# Designing a minibinder for a Gemmatimonadota outer membrane protein

A phenylalanine, with its flat, water-avoiding ring, sits among leucines, glutamines and acidic residues on a helical face of the target, an outer membrane protein from Gemmatimonadota. All structures and outcomes here come from computer prediction, so real binding may differ.

Target sequence: MKRILSFAFAGALALAATAAPAQAQLKMGYINSQRVLAETPAFAGVRTTLEREFATQRAEIDSLEARLGRADQALRGEAGLTDAVRQQRQQALQQQFAAYQQRAQQIQQQVQSREQELVRPVMERIRGVLEEVRAAGGFSFIMDPPEGVIVAVDPALDVTDQVVRRLGGTPAPAGAAAPAPAGPRRP

Starting 65-residue binder: YIKLLIKLARLFRAVQRKIEFSGDDDDDDELVEIYNRLKQYLQQGFDVDEDDLKSLIEKVEKILD

This is the structural model for those sequences.
């Protein structure tokens, strides 16, 4: 059965099939978000801003804790107290501790709320930079895998250094002795 | 004794912050259990035995490391 007719028709289909698969390439990028957090100056700026804005509240909490410590030491060191007086002062100390705990939790909630406000524009900028890098590098998407999931990857697919640089950071240079040039490490 | 309670209160806030950053109902059931125990002890305050306070503090510090 010669199938010359079938050849012409089958040949055209075979050629089209072999050409089509080459057009759908996925290029995956990956990022180490922990490095971005550590190496981006804007996050250190968030910490510094929080420390400055809440310095008074930190001093307030330190004062409350010190006052509680002095009150407890005075109660323990006082000789000749009746049981009734001792119990009354113990109750007063308990009330002071409850107030301290409530205030400390309130301040922590205020710090967390303010931190989210400060981090939000940084995260929006990171998202914009990731989209720029994704598009410029021809990536279909960029992954942030958990630590240790990726054992080996083509370095050209790792966009971490590019993202850190665009965010104003300095990636740890090869051959440098001190690879923490920016960040909260500085006293 | 009050120094132990202050430390417990500091640890409670540290655990609370860690749970909120790890997301709710994750794989940290032990962390949630510790959070509830810390909360209970702080609510009971001066009724908790000193040795029980020290034991809980040590356990929490080990988990937070």
């Amino acid at each position: 059965m010669k199938r010359i007719l079938s050849f012409a028709f089958a040949g055209a289909l075979a050629l089209a099939a072999t050409a089509a698969p080459a057009q759908a390439q996925l290029k995956m990028g990956y990022i180490n978000s922990q490095r971005v957090l550590a190496e981006t100056p804007a996050f250190a700026g968030v910490r510094t801003t929080l420390e400055r804005e809440f310095a008074t509240q930190r001093a307030e909490i330190d004062s409350l804790e010190a006052r509680l410590g002095r009150a407890d030491q005075a109660l323990r060191g006082e000789a000749g107290l009746t049981d009734a007086v001792r119990q009354q002062r113990q109750q007063a100390l308990q009330q002071q501790f409850a107030a301290y705990q409530q205030r400390a939790q309130q301040i922590q909630q205020q710090v967390q709320s303010r931190e989210q406000e400060l981090v939000r524009p940084v995260m929006e900028r990171i998202r914009g930079v990731l989209e720029e890098v994704r598009a410029a590098g021809g990536f279909s998407f960029i992954m942030d895998p958990p630590e240790g999931v990726i054992v080996a990857v083509d370095p050209a697919l790792d966009v971490t250094d590019q993202v850190v640089r665009r965010l104003g950071g300095t990636p740890a240079p090869a051959g440098a002795a001190a690879p923490a040039p920016a960040g909260p490490r500085r006293p | 004794y009050i120094k132990l309670l202050i430390k417990l209160a500091r640890l409670f806030r540290a655990v609370q912050r860690k749970i909120e950053f790890s997301g709710d109902d994750d794989d940290d059931d032990e962390l949630v259990e510790i959070y509830n125990r810390l909360k209970q002890y702080l609510q009971q305050g001066f009724d908790v035995d000193e040795d029980d306070l020290k034991s809980l503090i040590e356990k929490v510090e080990k988990i937070l490391d």

The binder meets this face mainly through its first helix. Mutated residues always belong to the binder, and their contact partners to the target. Each variant is built on and compared with the reference, the best design so far.

## F12H and R13L

Problem: F12 rests against target Q105. R13 hydrogen-bonds to Y100, packs against A104 and Q108, and makes a backbone hydrogen bond with Q108. Could F12H with R13L cost the binder some of its predicted grip?

Solution: Yes, the modelled grip loosens. H12 has no lasting contact. L13 lies against A104, Q105 and Q108 and keeps the backbone bond, but leucine cannot hydrogen-bond to Y100. Either loss could be responsible.

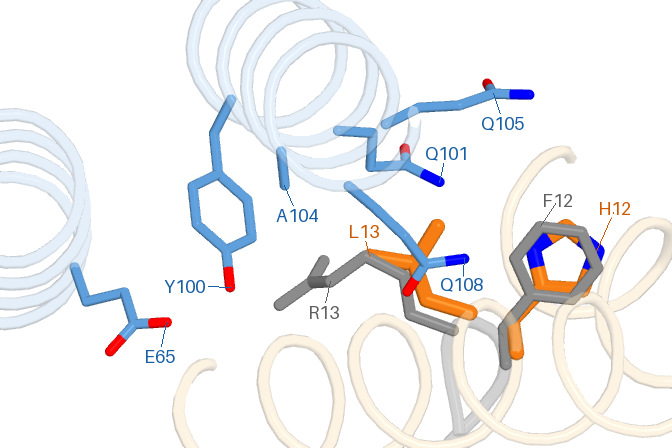
F12H and R13L near Y100, Q105 and Q108, with old side chains gray, new ones orange and target residues blue. Here and below, any dashes link polar atoms that lie close in one sampled model; the text follows the consensus of the predictions, so the two can differ.

## I2K and L5F

Problem: I2 nestles against target L68, D72 and F97, and L5 also touches F97. True or false: I2K with L5F changes predicted binding very little.

Solution: False; it deteriorates sharply, and no reliable placement of the binder emerges. A charge beside this largely hydrophobic patch, or a bulky ring crowding F97, may be the cause.

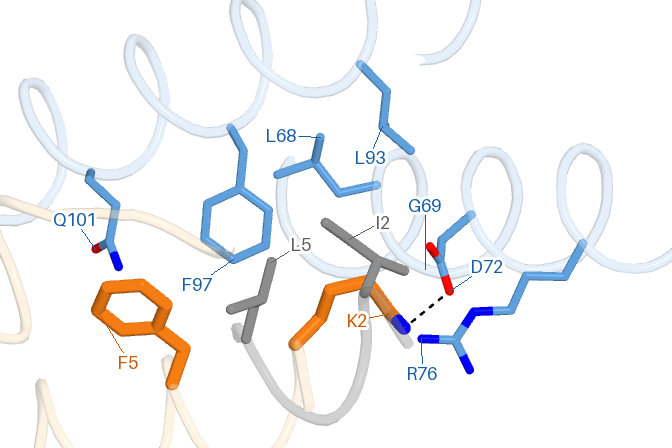
I2K and L5F near target L68, D72 and F97.

## E20F and F21H

Problem: E20 hydrogen-bonds to target Q112, while F21 only grazes E115. Would E20F with F21H strengthen the predicted grip?

Solution: Yes, computed binding strengthens, and this variant becomes the reference. F20 lies across Q112 and Q116, and H21 hydrogen-bonds to E115. The ring plausibly covers the glutamines while histidine gives the acid a polar partner, though their contributions cannot be separated.

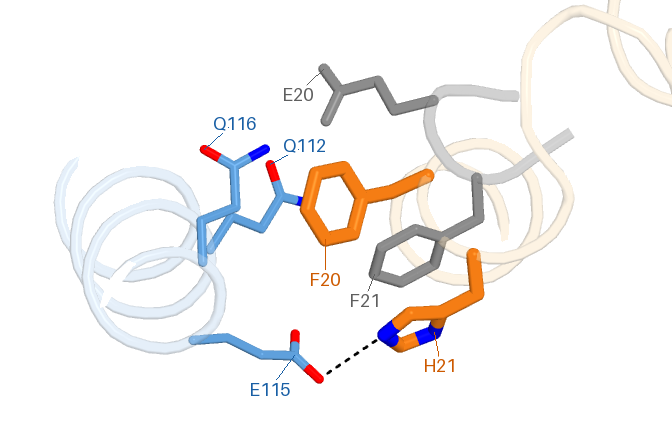
E20F and F21H near target Q112, E115 and Q116.

## R13L and S22T

Problem: In the new reference, R13 adds a salt bridge with target E65 to its earlier contacts. Loop residue S22 has no regular partner. Could R13L with S22T loosen the modelled grip?

Solution: Yes, it loosens. L13 packs against A104, Q105 and Q108 but gives up the links to E65 and Y100. Since T22 also stays off the target, losing arginine's charged tip is the likelier cause.

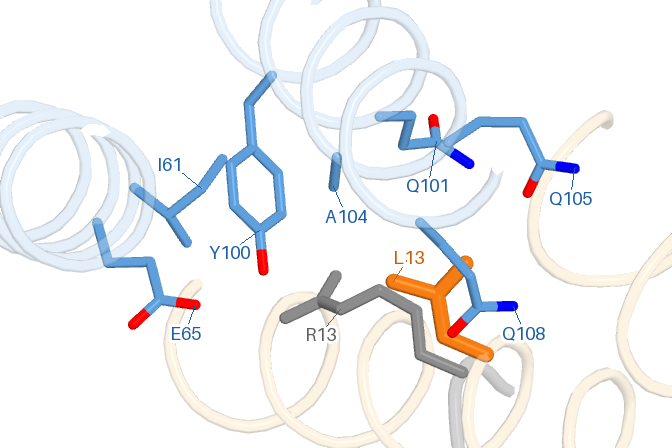
R13L near target E65, Y100 and Q108.

## I19L and S22T

Problem: Neither I19 nor S22 consistently touches the target. True or false: I19L with S22T changes predicted binding very little.

Solution: True, and the reference stays. Both conservative replacements remain out of contact. This suggests that S22T is harmless and R13L explains the previous decline.

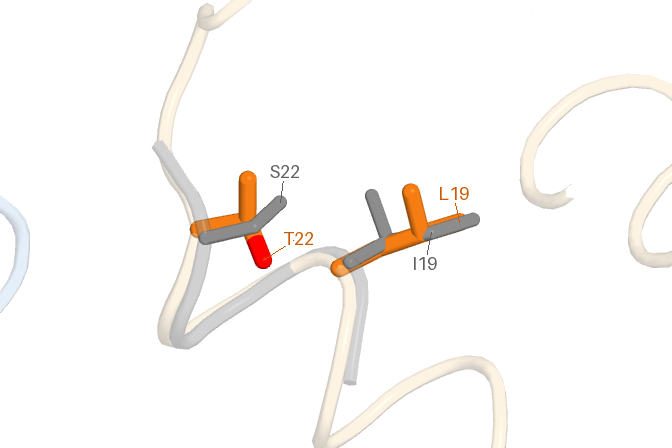
I19L and S22T, with no target residue close enough to draw.

## A9V and R13L

Problem: A9 sits against target Y100, while R13 links E65, Y100, A104 and Q108. Would A9V with R13L strengthen the predicted grip?

Solution: No, it weakens. V9 reaches F97 and Q101 as well as Y100, but L13 again lacks the bonds to E65 and Y100. Wider packing apparently does not make up for them; valine's own effect remains unknown.

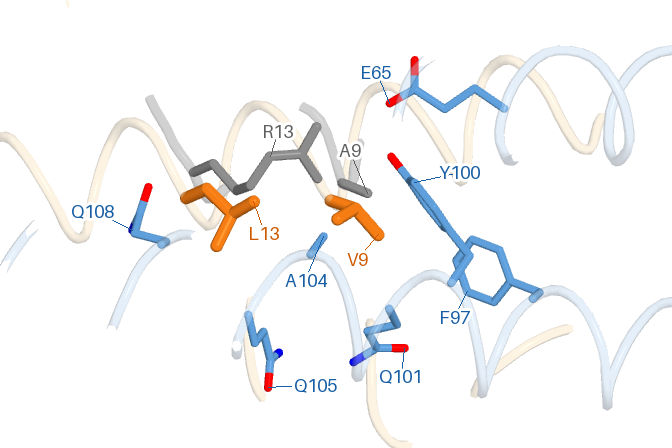
A9V and R13L near target E65, F97, Y100 and Q101.

## I2L and L5Q

Problem: I2 touches target L68, D72 and F97, and L5 leans on F97. Could I2L with L5Q cost some predicted grip?

Solution: Yes, the modelled hold slackens. L2 keeps those partners and adds L93, and Q5 still meets F97, but binder I6 loses target L68. A polar amide may cover F97 less well than leucine, or the reshaped residue 2 may disturb nearby packing.

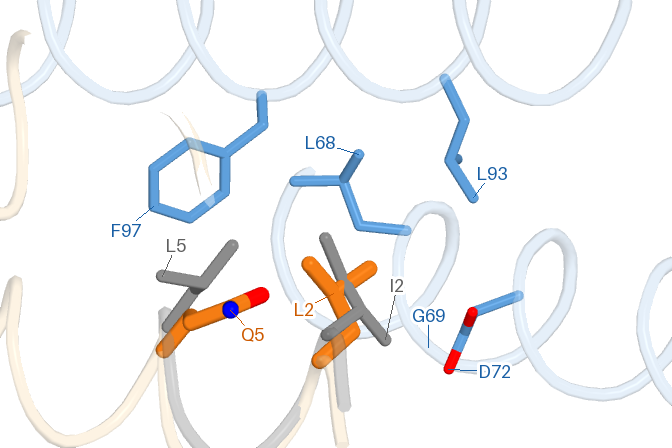
I2L and L5Q near target L68, L93 and F97.

## Q16L and F20N

Problem: Q16 hydrogen-bonds to target Q105, and F20 covers Q112 and Q116. True or false: Q16L with F20N leaves computed binding nearly unchanged.

Solution: False; it falls steeply. L16 merely brushes Q108, N20 trades the ring's packing for a hydrogen bond to Q112, and binder H21 loses its bond to E115. This end of the helix seems to lose much of its support.

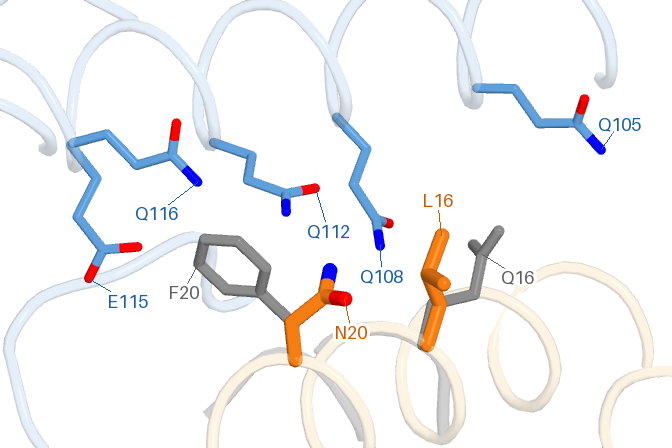
Q16L and F20N near target Q105, Q108, Q112 and Q116.

## L5I and F20I

Problem: L5 contacts target F97, and F20 spans Q112 and Q116. Would L5I with F20I tighten the predicted grip?

Solution: No, it weakens greatly. I5 still meets F97, but I20 hardly reaches Q112. Other contacts shift, with binder I2 leaving F97 and F12 leaving Q105. All these side chains are hydrophobic, so shape probably matters at one or both positions.

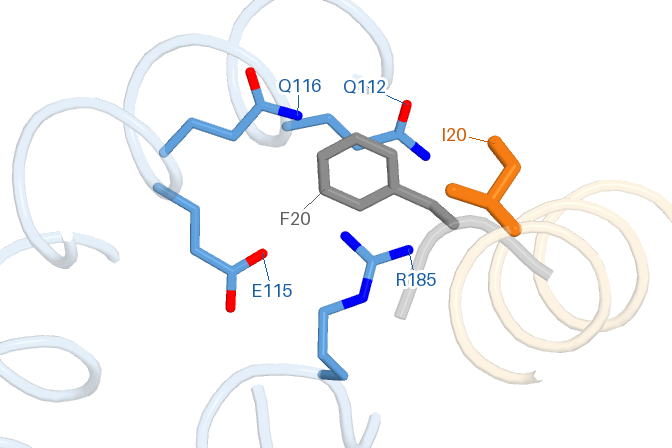
F20I near target Q112, E115 and Q116.

## R13L and F46M

Problem: R13 bonds to target E65 and Y100, and loop residue F46 packs against L93, Q94 and F97. Could R13L with F46M loosen the modelled grip?

Solution: Yes, it loosens. L13 forfeits the same bonds as before, and M46 keeps L93 and Q94 but loses F97. The decline resembles the others involving R13L, so methionine's share is unclear.

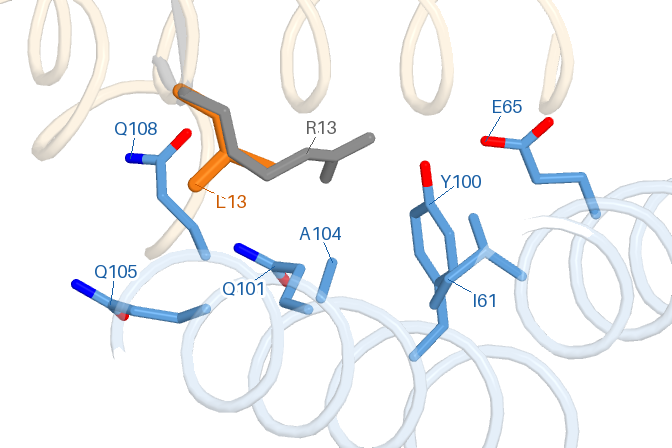
R13L near target E65, Y100 and A104.

## R13A and F46Y

Problem: R13 reaches target E65, Y100, A104 and Q108, while F46 touches L93, Q94 and F97. True or false: R13A with F46Y barely alters predicted binding.

Solution: False; it deteriorates badly. A13 retains only the backbone bond with Q108. Y46 gains a hydrogen bond to D72 but leaves F97. Alanine lacks even the packing leucine offers, which may explain the larger drop, though tyrosine could contribute.

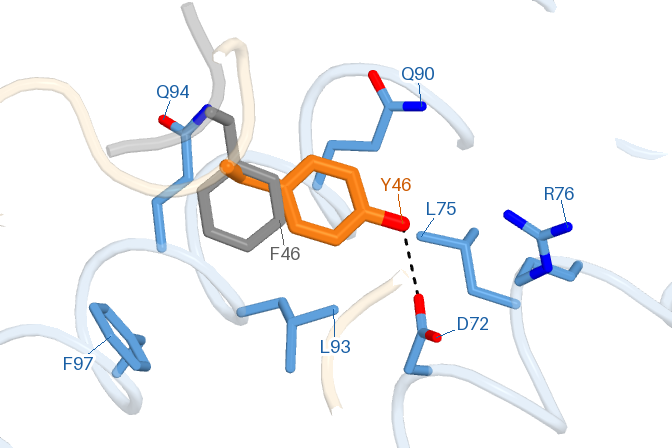
F46Y near target D72, L93, Q94 and F97.

## I6R and A9Q

Problem: I6 lies against target E65 and L68, and A9 against Y100. Would I6R with A9Q strengthen the predicted grip?

Solution: No, it is far weaker, with no dependable bound arrangement. Although arginine could in principle pair with E65, long polar side chains may not fit where the helices pack closely.

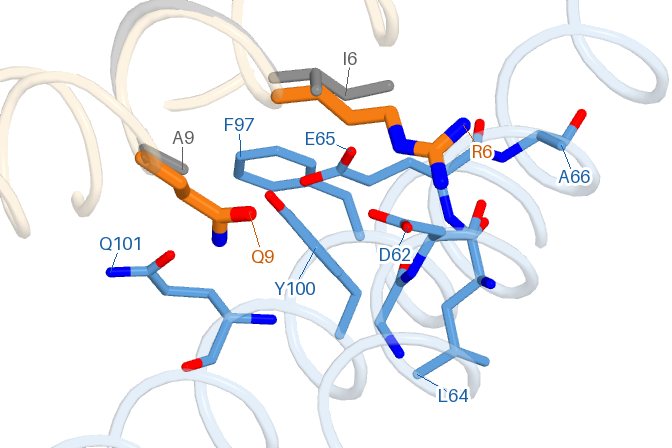
I6R and A9Q, overlaid on the reference pose, near target E65, F97 and Y100.

## I6A and R10F

Problem: I6 touches target E65 and L68, and R10 forms a salt bridge with E65. Could I6A with R10F cost some predicted grip?

Solution: Yes, a great deal, and the binder's position becomes uncertain. Alanine probably leaves a gap beside L68, while phenylalanine cannot balance the charge of E65.

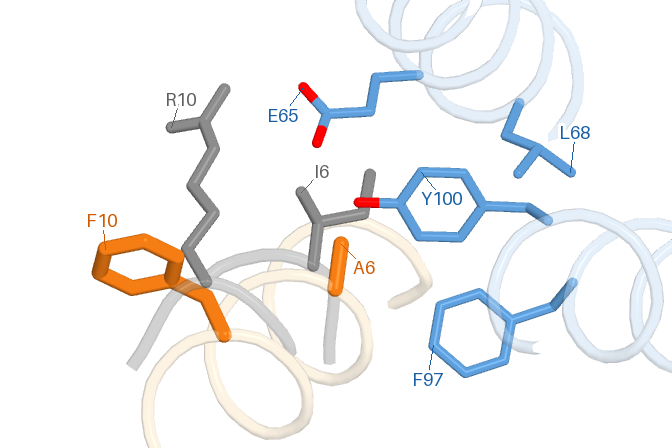
I6A and R10F near target E65 and L68.

## Q16H and F20H

Problem: Q16 bonds to target Q105, and F20 rests on Q112 and Q116. True or false: Q16H with F20H has little effect on computed binding.

Solution: False; it drops sharply. H16 only skims Q108, H20 finds no stable partner, and binder H21 loses its bond to E115. Histidine apparently lacks glutamine's flexible reach, phenylalanine's broad nonpolar face, or both.

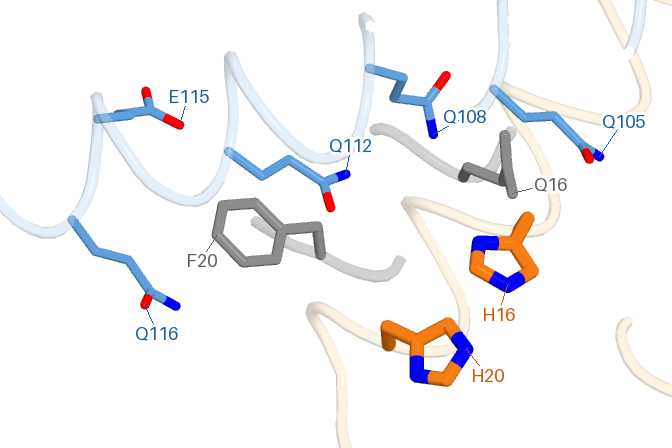
Q16H and F20H near target Q105, Q108, Q112 and Q116.

## Y1N and G23S

Problem: Y1 grazes target D72 and R76, and loop residue G23 has no consistent partner. Would Y1N with G23S strengthen the predicted grip?

Solution: Yes, modelled binding strengthens, making this variant the reference. Neither N1 nor S23 holds a contact with the target, so the interface does not explain the gain. Both residues can cap helix ends and might steady the binder itself.

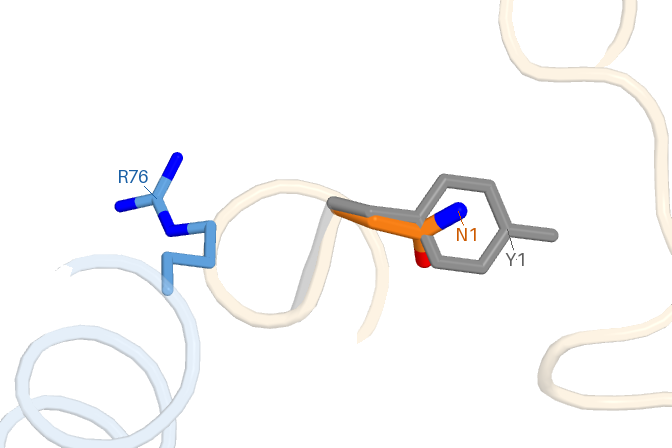
Y1N near target R76.

## I6T and S22G

Problem: I6 packs against target E65 and L68, while S22 stays clear of the target. Could I6T with S22G loosen the predicted grip?

Solution: Yes, it loosens. T6 keeps E65 but loses L68, and G22 remains out of contact. Smaller, more polar threonine probably fills the space poorly, although glycine may also make the loop floppier.

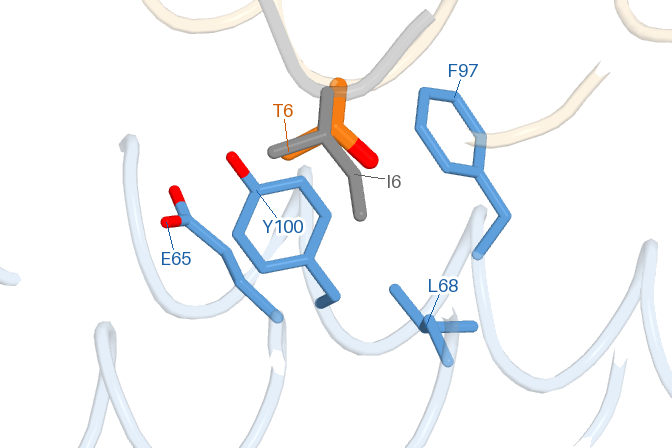
I6T near target E65 and L68.

## I6Y and F20Y

Problem: I6 meets target E65 and L68, and F20 meets Q112 and Q116. True or false: I6Y with F20Y changes predicted binding very little.

Solution: False; it worsens greatly, leaving no trustworthy placement. Tyrosine may be too bulky at position 6, but the added hydroxyl at position 20 cannot be ruled out.

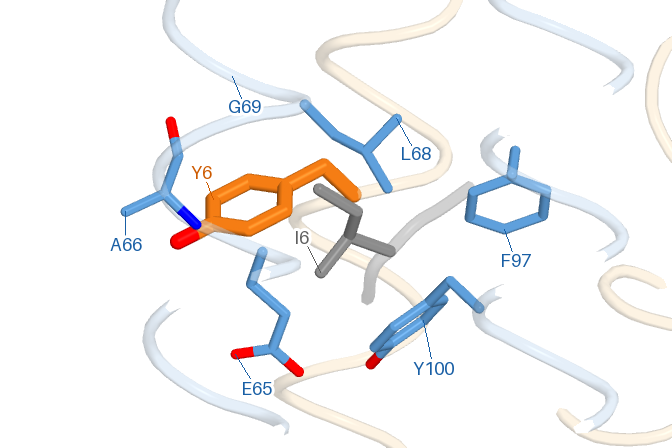
I6Y and F20Y are the mutations, with I6Y drawn near target E65, L68 and Y100.

## The resulting design

The best design carries E20F, F21H, Y1N and G23S. It is predicted to bind far better than the starting binder, with a confidently modelled interface.

Final sequence: NIKLLIKLARLFRAVQRKIFHSSDDDDDDELVEIYNRLKQYLQQGFDVDEDDLKSLIEKVEKILD

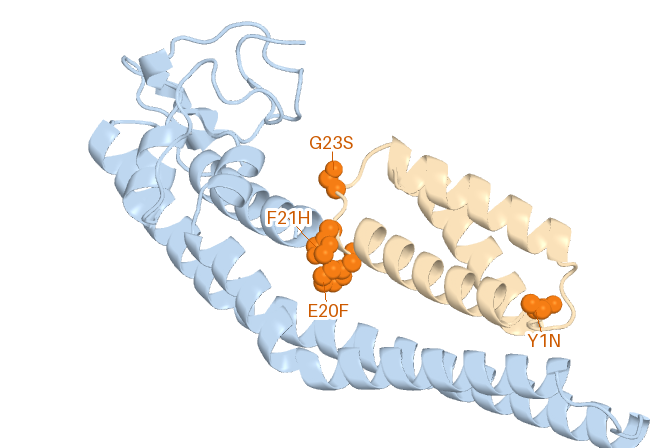
The final complex, with the target pale blue, the binder pale orange and side chains that differ from the start as orange spheres.

## What this target wants

Around target L68, L93, F97 and Y100, the predictions favor closely fitted hydrophobic side chains: binder I2, L5, I6, a small A9, L42 and F46. Variants that make position 6 smaller, bulkier or polar all fare worse.

Along the middle of the helix, they favor arginines at binder positions 10 and 13 for target E65, with R13 also bonding to Y100, and F12 and Q16 against Q105. At the far end, they favor F20 across Q112 and Q116, and a hydrogen-bonding H21 for E115. N1 and S23 are worth keeping together, although their benefit is unexplained.

Because the mutations come in pairs, single-position preferences remain inferences. The predictions argue most consistently against removing R13, replacing I6 or F20, and putting polar side chains into the patch around target F97.